Client: The target is a PadR N-terminal domain-containing transcription regulator: MSTDDTTAGHLQELRRGTVVLGCLVRLREPDYGYALLESLNELGITVDANTLYPLLRRLEKQGLLTSEWNTDEARPRKFYRTSPAGEQLAGVLTADWKNIDRALTRLTSGDDR

The starting design is an 81-residue minibinder: SVEEELQKALDLAQKYLAMNPEAREGSAPLLEELKKTDDPDEKGLILFKIMSTIVMVTPDDEIDDQSLYQMDKMFDALDNQ

Co-folded model of the target and the binder:
């Protein structure tokens, strides 16, 4: 079993949940799946389409996103928007992320060195 | 490439048209126009219209995630040329 597979697995575990938070925050401004995919990857939140597209559908089913087709243009795209429930969750996740970041920073750099 | 994305979009459209007689009937003139067209920009426009027909009559849970991804990707490729 290669170290590349082991590293990829642990990166996936570290990043779990960050994609959800990223989606909820970014979709305060409505967007379609591919644009969101590119935006998240440009920010360093690495995710592929096979992960992101099912996640968006799940978040919609959970009431955390709403969606609509934009077919008024020549380019039909399904746009997602963070719902009020999604916004409330984004607030909770953001606060918890800040607590985790503070804790890990203290462990990795601050008081021990 | 644009050409590869257009072919994938066409294959995808034919998949959904095969499963939906209403969409197939509404798209028949566009499919004929598509067969006569070689210009990628014109093909893209025709495929946009066919896909609009499909999404209007197909329940969202019957359009799979890979299909959504391929549609988005093809449209972005055409927008960026």

How does it sit?

Consultant: Its fourth helix lies along the target's Tyr32, Tyr34 and Tyr53, with salt bridges from binder Asp65 to target Arg57 and from binder Asp79 to target Arg75 and Arg77. The third helix meets the target's Trp69 and its Ala74–Pro76 loop, while Asp60, between these helices, pairs with target Lys78. All structures and binding changes here are computed, not measured in a lab.

Client: Call the best design at each point the parent. Up, down or flat: how do phenylalanine 48 to tyrosine, aspartate 60 to threonine and aspartate 79 to threonine affect predicted binding?

Consultant: Down, sharply. Tyr48 adds hydrogen bonds to the target's loop backbone, but the threonines give up salt bridges to target Lys78, Arg75 and Arg77. Lost charge pairing may be the cost, though no mutation is isolated.

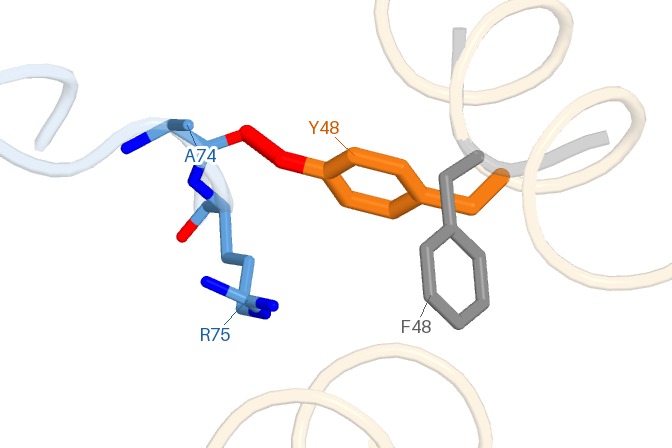
Phenylalanine 48 to tyrosine beside target Ala74 and Arg75, with the old side chain overlaid in gray, the new one orange and target residues blue. Here and below, any dashes link polar atoms that lie close in one sampled model; some don't hold up in repeat predictions, and the text doesn't count them.

Client: True or false: relative to the parent, tyrosine 69 to histidine would favor binding.

Consultant: False; it is predicted to disfavor binding strongly. Tyr69 rests against the target's Tyr34, Ala49 and Tyr53, whereas the variant cannot be placed reliably. A smaller, more polar ring probably fills that aromatic patch poorly.

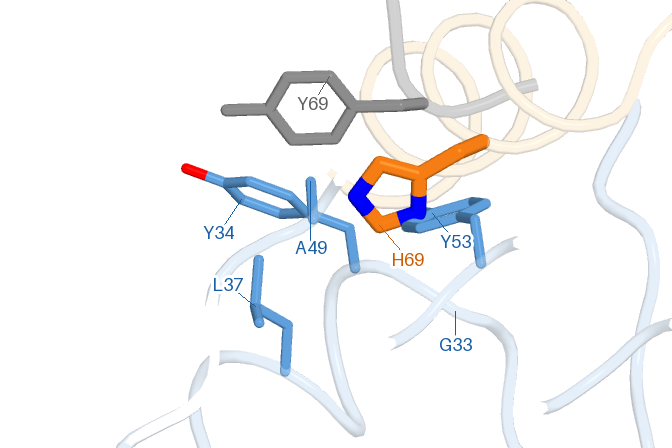
Tyrosine 69 to histidine, overlaid on the parent's pose, with target Tyr34, Ala49 and Tyr53.

Client: Does glutamine 66 to glutamate enhance predicted affinity?

Consultant: No, it diminishes it. Either side chain only grazes target Asn50, and binder Val55 gains contact with target Pro76, so the contacts don't explain the decline.

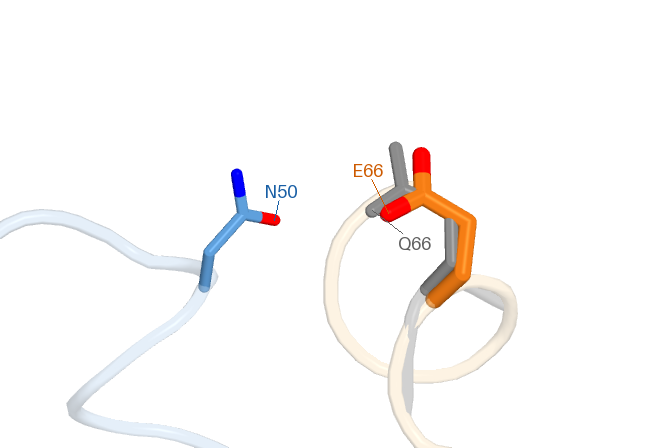
Glutamine 66 to glutamate near target Asn50.

Client: What is the modelled effect of aspartate 65 to asparagine, glutamine 66 to methionine, aspartate 72 to proline and lysine 73 to leucine?

Consultant: Negative, and heavily so, with no dependable pose. The mutations remove the charge facing target Arg57 and Asp72's hydrogen bonds to target Tyr53 and the Tyr34 backbone. Proline may also distort the fourth helix, but these effects can't be separated.

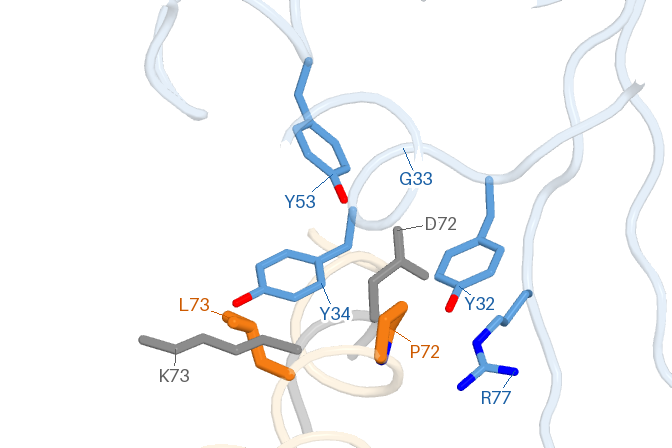
Aspartate 72 to proline and lysine 73 to leucine, overlaid on the parent's pose, with target Tyr32, Tyr34 and Tyr53.

Client: True or false: phenylalanine 48 to proline would boost affinity.

Consultant: True, predicted affinity goes up, and this becomes the parent. Phe48 spans the target's Ala74, Arg75 and Pro76; proline touches only Ala74. However, binder Ser52 now reaches target Pro76, and binder Leu68 reaches target Lys78. Removing the bulky ring may let the third helix settle against the loop.

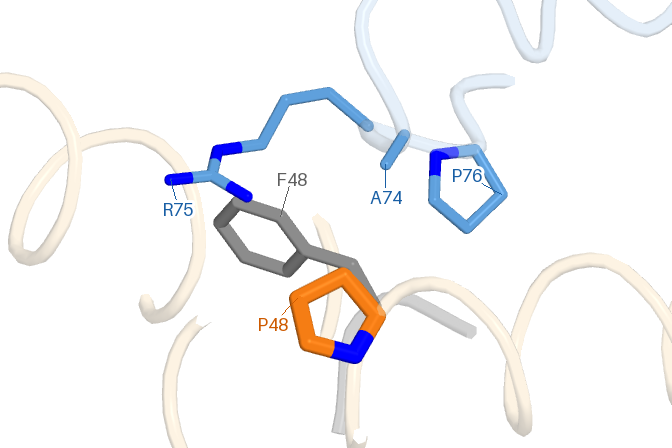
Phenylalanine 48 to proline beside target Ala74, Arg75 and Pro76.

Client: Up, down or flat: where does lysine 49 to arginine take predicted binding?

Consultant: Far down. Lys49, on the third helix, only brushes target Ala74, and the variant has no reliable placement. So light a contact doesn't explain this, especially with the charge preserved.

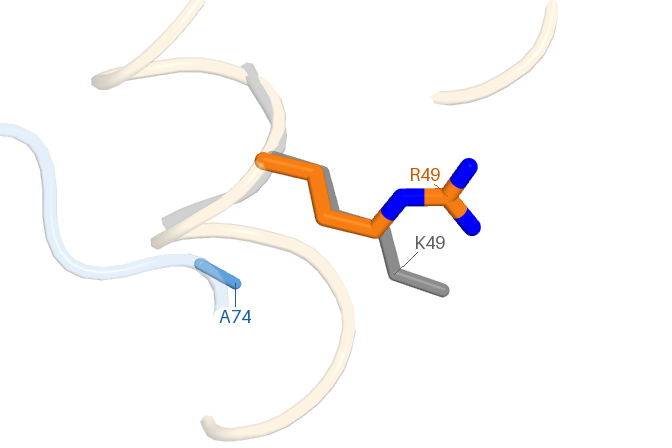
Lysine 49 to arginine, overlaid on the parent's pose, near target Ala74.

Client: True or false: aspartate 39 to asparagine, glycine 44 to alanine, leucine 68 to glutamine and tyrosine 69 to lysine would favor binding.

Consultant: False; predicted binding falls steeply, and the pose is uncertain. Binder Leu68 and Tyr69 both cover target Tyr53, so replacing them with flexible polar side chains plausibly undermines that packing. The other mutations could contribute too.

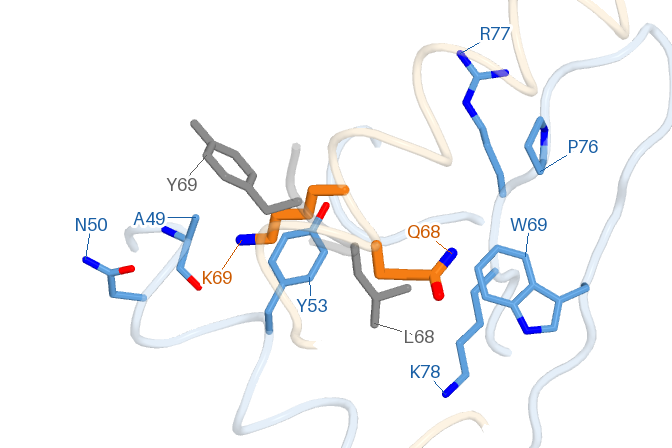
Leucine 68 to glutamine and tyrosine 69 to lysine, overlaid on the parent's pose, with target Ala49, Tyr53, Trp69 and Lys78.

Client: Is computed affinity enhanced by methionine 51 to arginine, aspartate 65 to threonine, phenylalanine 75 to tyrosine and leucine 78 to lysine?

Consultant: No, greatly diminished, with no trustworthy pose. The binder loses an acid that pairs with target Arg57 and adds positive charges near target Arg75 and Pro76. Both changes seem ill suited to this basic surface.

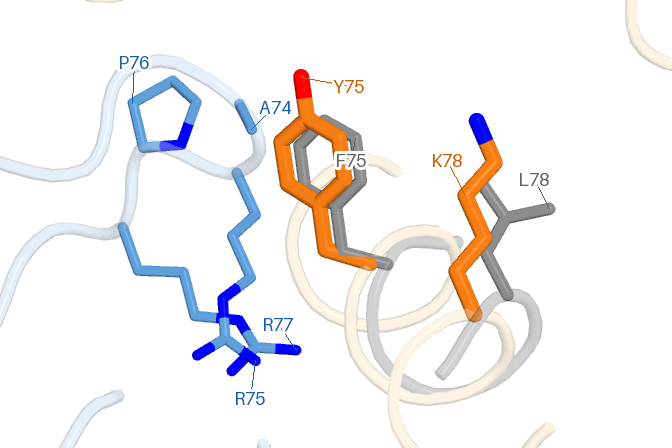
Phenylalanine 75 to tyrosine and leucine 78 to lysine near target Arg75, Pro76 and Arg77.

Client: What is the predicted effect of methionine 19 to glutamate, proline 48 to arginine, lysine 49 to arginine and methionine 56 to lysine?

Consultant: Negative. Arg48 hydrogen-bonds to the backbone of target Ala74, and Lys56 reaches target Thr71. But Arg48 also approaches the like-charged target Arg75, which loses its contact with binder Phe75. Repulsion is possible, though this trial can't single it out.

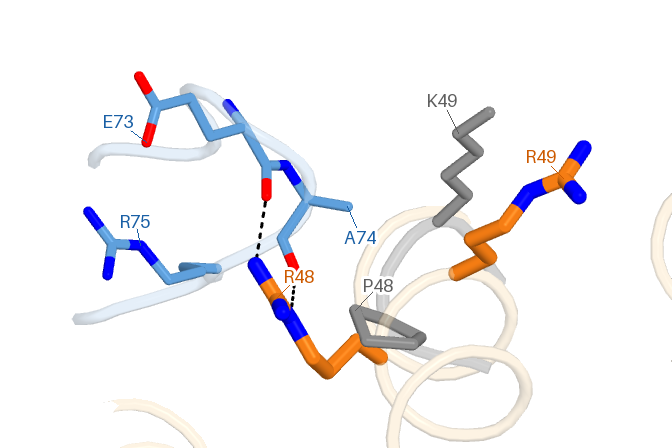
Proline 48 to arginine and lysine 49 to arginine near target Glu73, Ala74 and Arg75.

Client: True or false: leucine 17 to phenylalanine, proline 29 to alanine, proline 48 to arginine and leucine 68 to isoleucine would boost affinity.

Consultant: False; predicted affinity stays level, and the parent stands. The first two lie outside the interface, and Ile68 keeps leucine's contacts with target Tyr53, Trp69 and Lys78. Arg48 again sits near target Arg75, so that proximity appears tolerable in some settings.

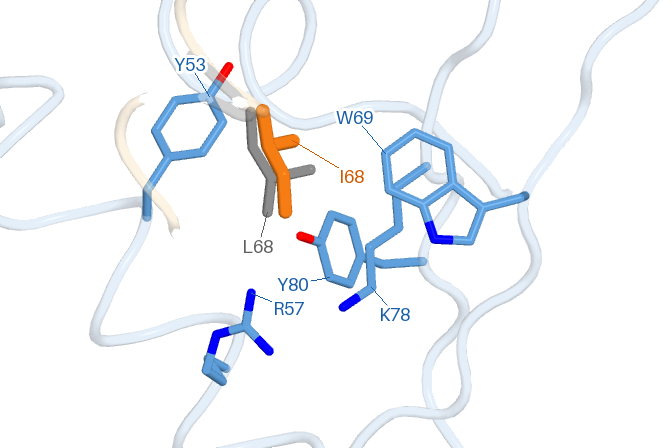
Leucine 68 to isoleucine among target Tyr53, Trp69 and Lys78.

Client: Up, down or flat for predicted binding: glutamate 5 to asparagine, aspartate 65 to alanine and leucine 68 to glutamate?

Consultant: Flat, so none is kept. Ala65 loses the salt bridge to target Arg57, but Glu68 forms its own and hydrogen-bonds to target Tyr80. The acid effectively moves one helical turn. Binder position 5 makes no steady contact.

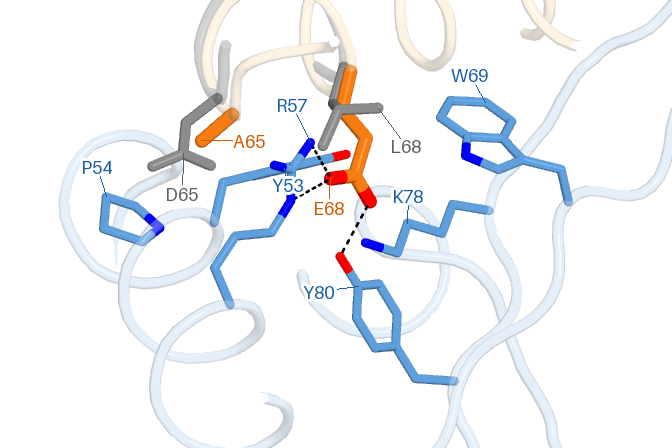
Leucine 68 to glutamate and aspartate 65 to alanine with target Tyr53, Arg57 and Tyr80.

Client: True or false: aspartate 65 to alanine alone would favor binding.

Consultant: False; modelled binding is far weaker, and no convincing pose emerges. Here nothing replaces the salt bridge to target Arg57, which suggests that Glu68 compensates in the previous trial and that this arginine needs an acidic partner.

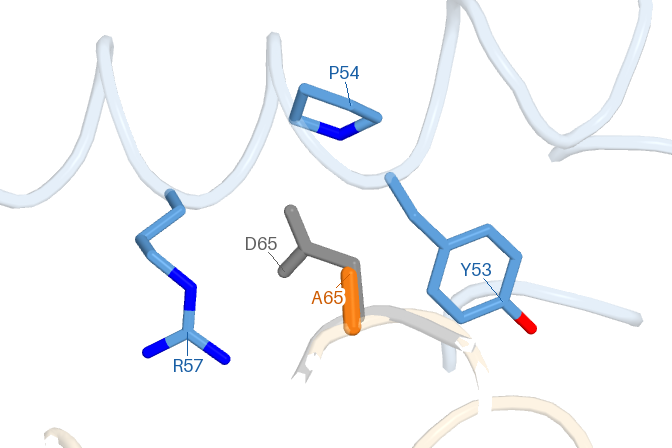
Aspartate 65 to alanine, overlaid on the parent's pose, with target Tyr53, Pro54 and Arg57.

Client: Does leucine 68 to glutamate alone enhance predicted affinity?

Consultant: No, it is comparable, and the parent stays. Glutamate gains the bonds to target Arg57 and Tyr80 but gives up leucine's contact with target Trp69. The polar gains may just offset the lost hydrophobic packing.

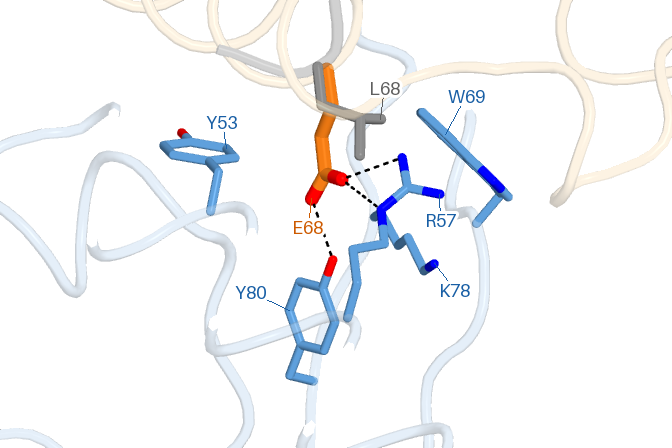
Leucine 68 to glutamate among target Arg57, Trp69 and Tyr80.

Client: What is the computed effect of lysine 73 to phenylalanine, phenylalanine 75 to glutamine, leucine 78 to alanine and aspartate 79 to asparagine?

Consultant: Negative, by a wide margin. Phe73 still touches target Tyr34, and Gln75 hydrogen-bonds to target Arg77, but binder Phe75's packing against target Pro76 is gone. So are Asp79's salt bridges to target Arg75 and Arg77. Those losses probably outweigh the new bond.

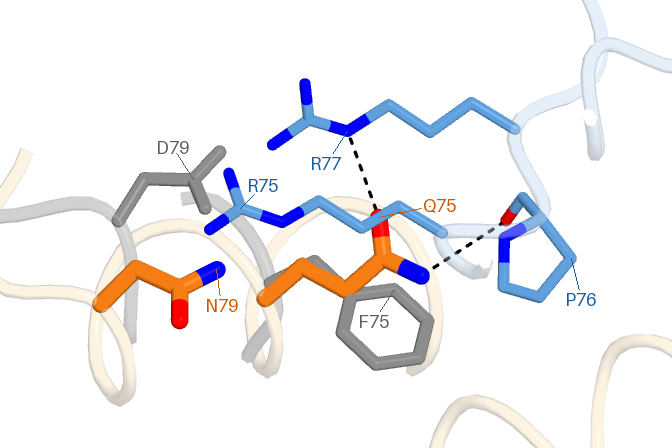
Phenylalanine 75 to glutamine and aspartate 79 to asparagine beside target Arg75, Pro76 and Arg77.

Client: True or false: valine 55 to methionine, tyrosine 69 to phenylalanine and aspartate 79 to tyrosine would boost affinity.

Consultant: False; expected affinity drops a long way. Met55 still meets target Trp69, and Phe69 keeps tyrosine's packing partners, while Tyr79 lies against target Arg75 without salt bridges. Losing Asp79 is again a suspect, although it is not changed alone.

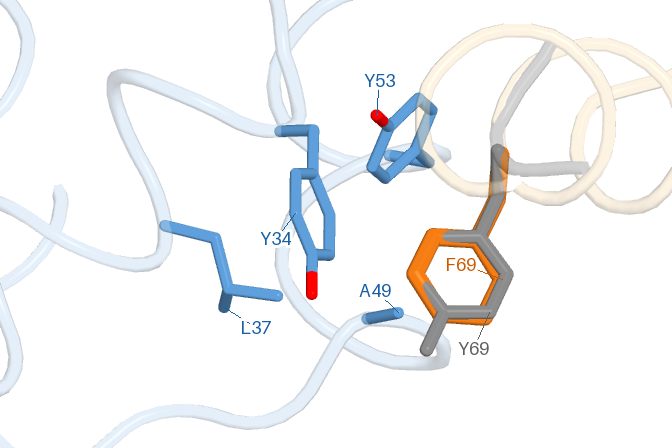
Tyrosine 69 to phenylalanine among target Tyr34, Ala49 and Tyr53.

Client: Up, down or flat: how do glycine 26 to alanine, methionine 56 to lysine and leucine 68 to glutamate affect predicted binding?

Consultant: Up, and all three enter the parent. Binder Lys56 and Val55 now touch target Thr71. Glu68 bonds to target Tyr80 and takes over the Arg57 salt bridge from binder Asp65. Ala26, away from the target, might steady the second helix. Since Glu68 alone is neutral, the gain seems to need at least one companion mutation.

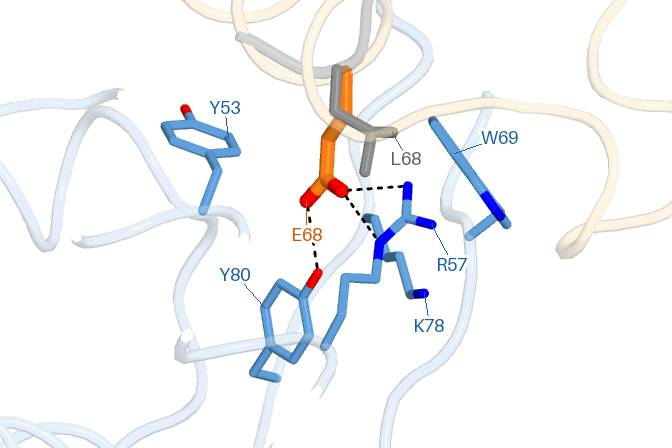
Leucine 68 to glutamate with target Tyr53, Arg57, Lys78 and Tyr80.

Client: True or false: against this parent, proline 48 to arginine, aspartate 64 to threonine, glutamate 68 to glutamine and glutamine 70 to leucine would favor binding.

Consultant: False; they are predicted to disfavor it greatly. Gln68 lacks glutamate's bonds to target Arg57 and Tyr80, Thr64 loses a backbone hydrogen bond to that arginine, and the third helix loses contacts with target Thr71 and Ala74. Binder Asp65 regains its salt bridge, apparently without making up the difference.

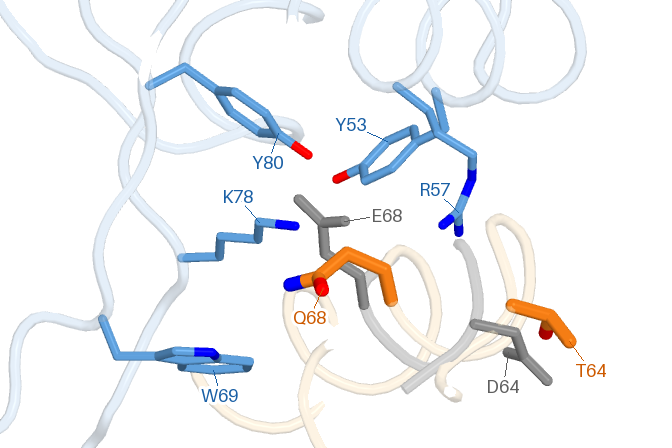
Glutamate 68 to glutamine and aspartate 64 to threonine with target Tyr53, Arg57 and Tyr80.

Client: Is modelled affinity enhanced by serine 52 to asparagine, threonine 58 to valine, aspartate 65 to tyrosine and aspartate 76 to valine?

Consultant: Yes, enhanced, and all four carry forward. Where Ser52 touches only target Pro76, Asn52 also reaches Ala74 and hydrogen-bonds to the Thr71 backbone. Tyr65 spreads over target Tyr53, Pro54 and Arg57, presumably affordable because binder Glu68 supplies the charge. Val76 keeps contact with target Tyr34, giving up bonds to target Tyr32 and Arg77 but removing an acid near target Glu38. Val58 has no steady contact. No single mutation can take the credit.

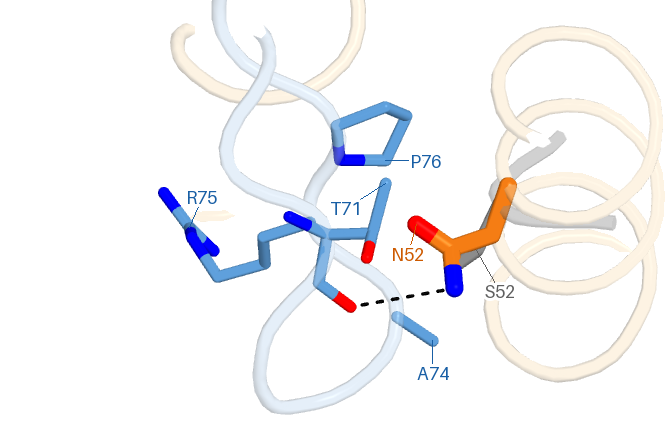
Serine 52 to asparagine beside target Thr71, Ala74 and Pro76.

Client: What is the predicted effect of methionine 51 to histidine, asparagine 52 to serine and aspartate 64 to serine?

Consultant: Negative. Ser64 hydrogen-bonds to target Arg57, but neither His51 nor Ser52 holds the target's loop. The pose shifts, and binder Val55 leaves target Trp69, Thr71 and Pro76. That fits an anchoring role for Asn52 without proving it.

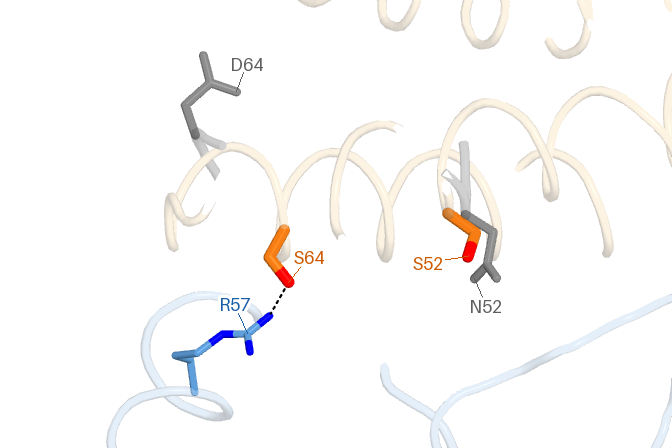
Asparagine 52 to serine and aspartate 64 to serine, with the parent overlaid on the new pose and target Arg57 drawn.

Client: Which design comes out best overall?

Consultant: The parent of that last trial, predicted to bind far better than the start, with a confident interface: SVEEELQKALDLAQKYLAMNPEAREASAPLLEELKKTDDPDEKGLILPKIMNTIVKVVPDDEIDYQSEYQMDKMFVALDNQ

It carries Ala26, Pro48, Asn52, Lys56, Val58, Tyr65, Glu68 and Val76.

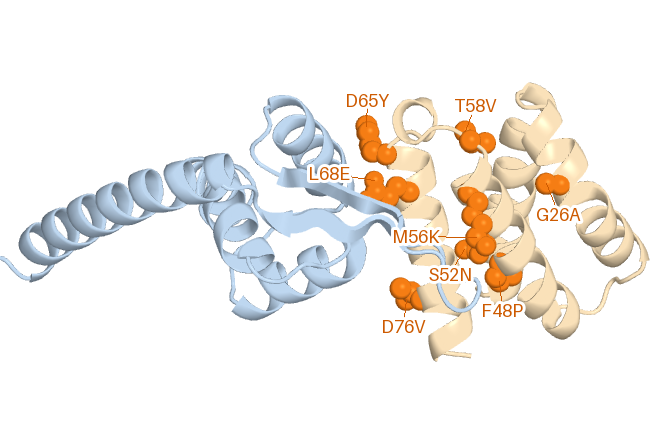
The final complex, with the target pale blue, the binder pale orange and side chains that differ from the start as orange spheres.

Client: What does this target want from a binder?

Consultant: The predictions favor a helix that combines aromatic packing with well-placed acids. Target Arg57 calls for an acid at binder position 65 or 68; with glutamate at 68, position 65 can take tyrosine. Binder Tyr69 and Asp72 engage the target's tyrosine patch, binder Asp60 pairs with target Lys78, and binder Phe75 and Asp79 hold the loop around target Arg75.

On the binder's third helix, they favor proline over phenylalanine at 48 and, as part of combined changes, a hydrogen-bonding asparagine at 52 and lysine at 56, alongside the hydrophobic Val55.

They argue against histidine at binder position 69, glutamate at 66, arginine at 49, and leaving both 65 and 68 without an acid. Losing Asp79 or putting proline at 72 also looks unfavorable, though that evidence comes only from grouped mutations.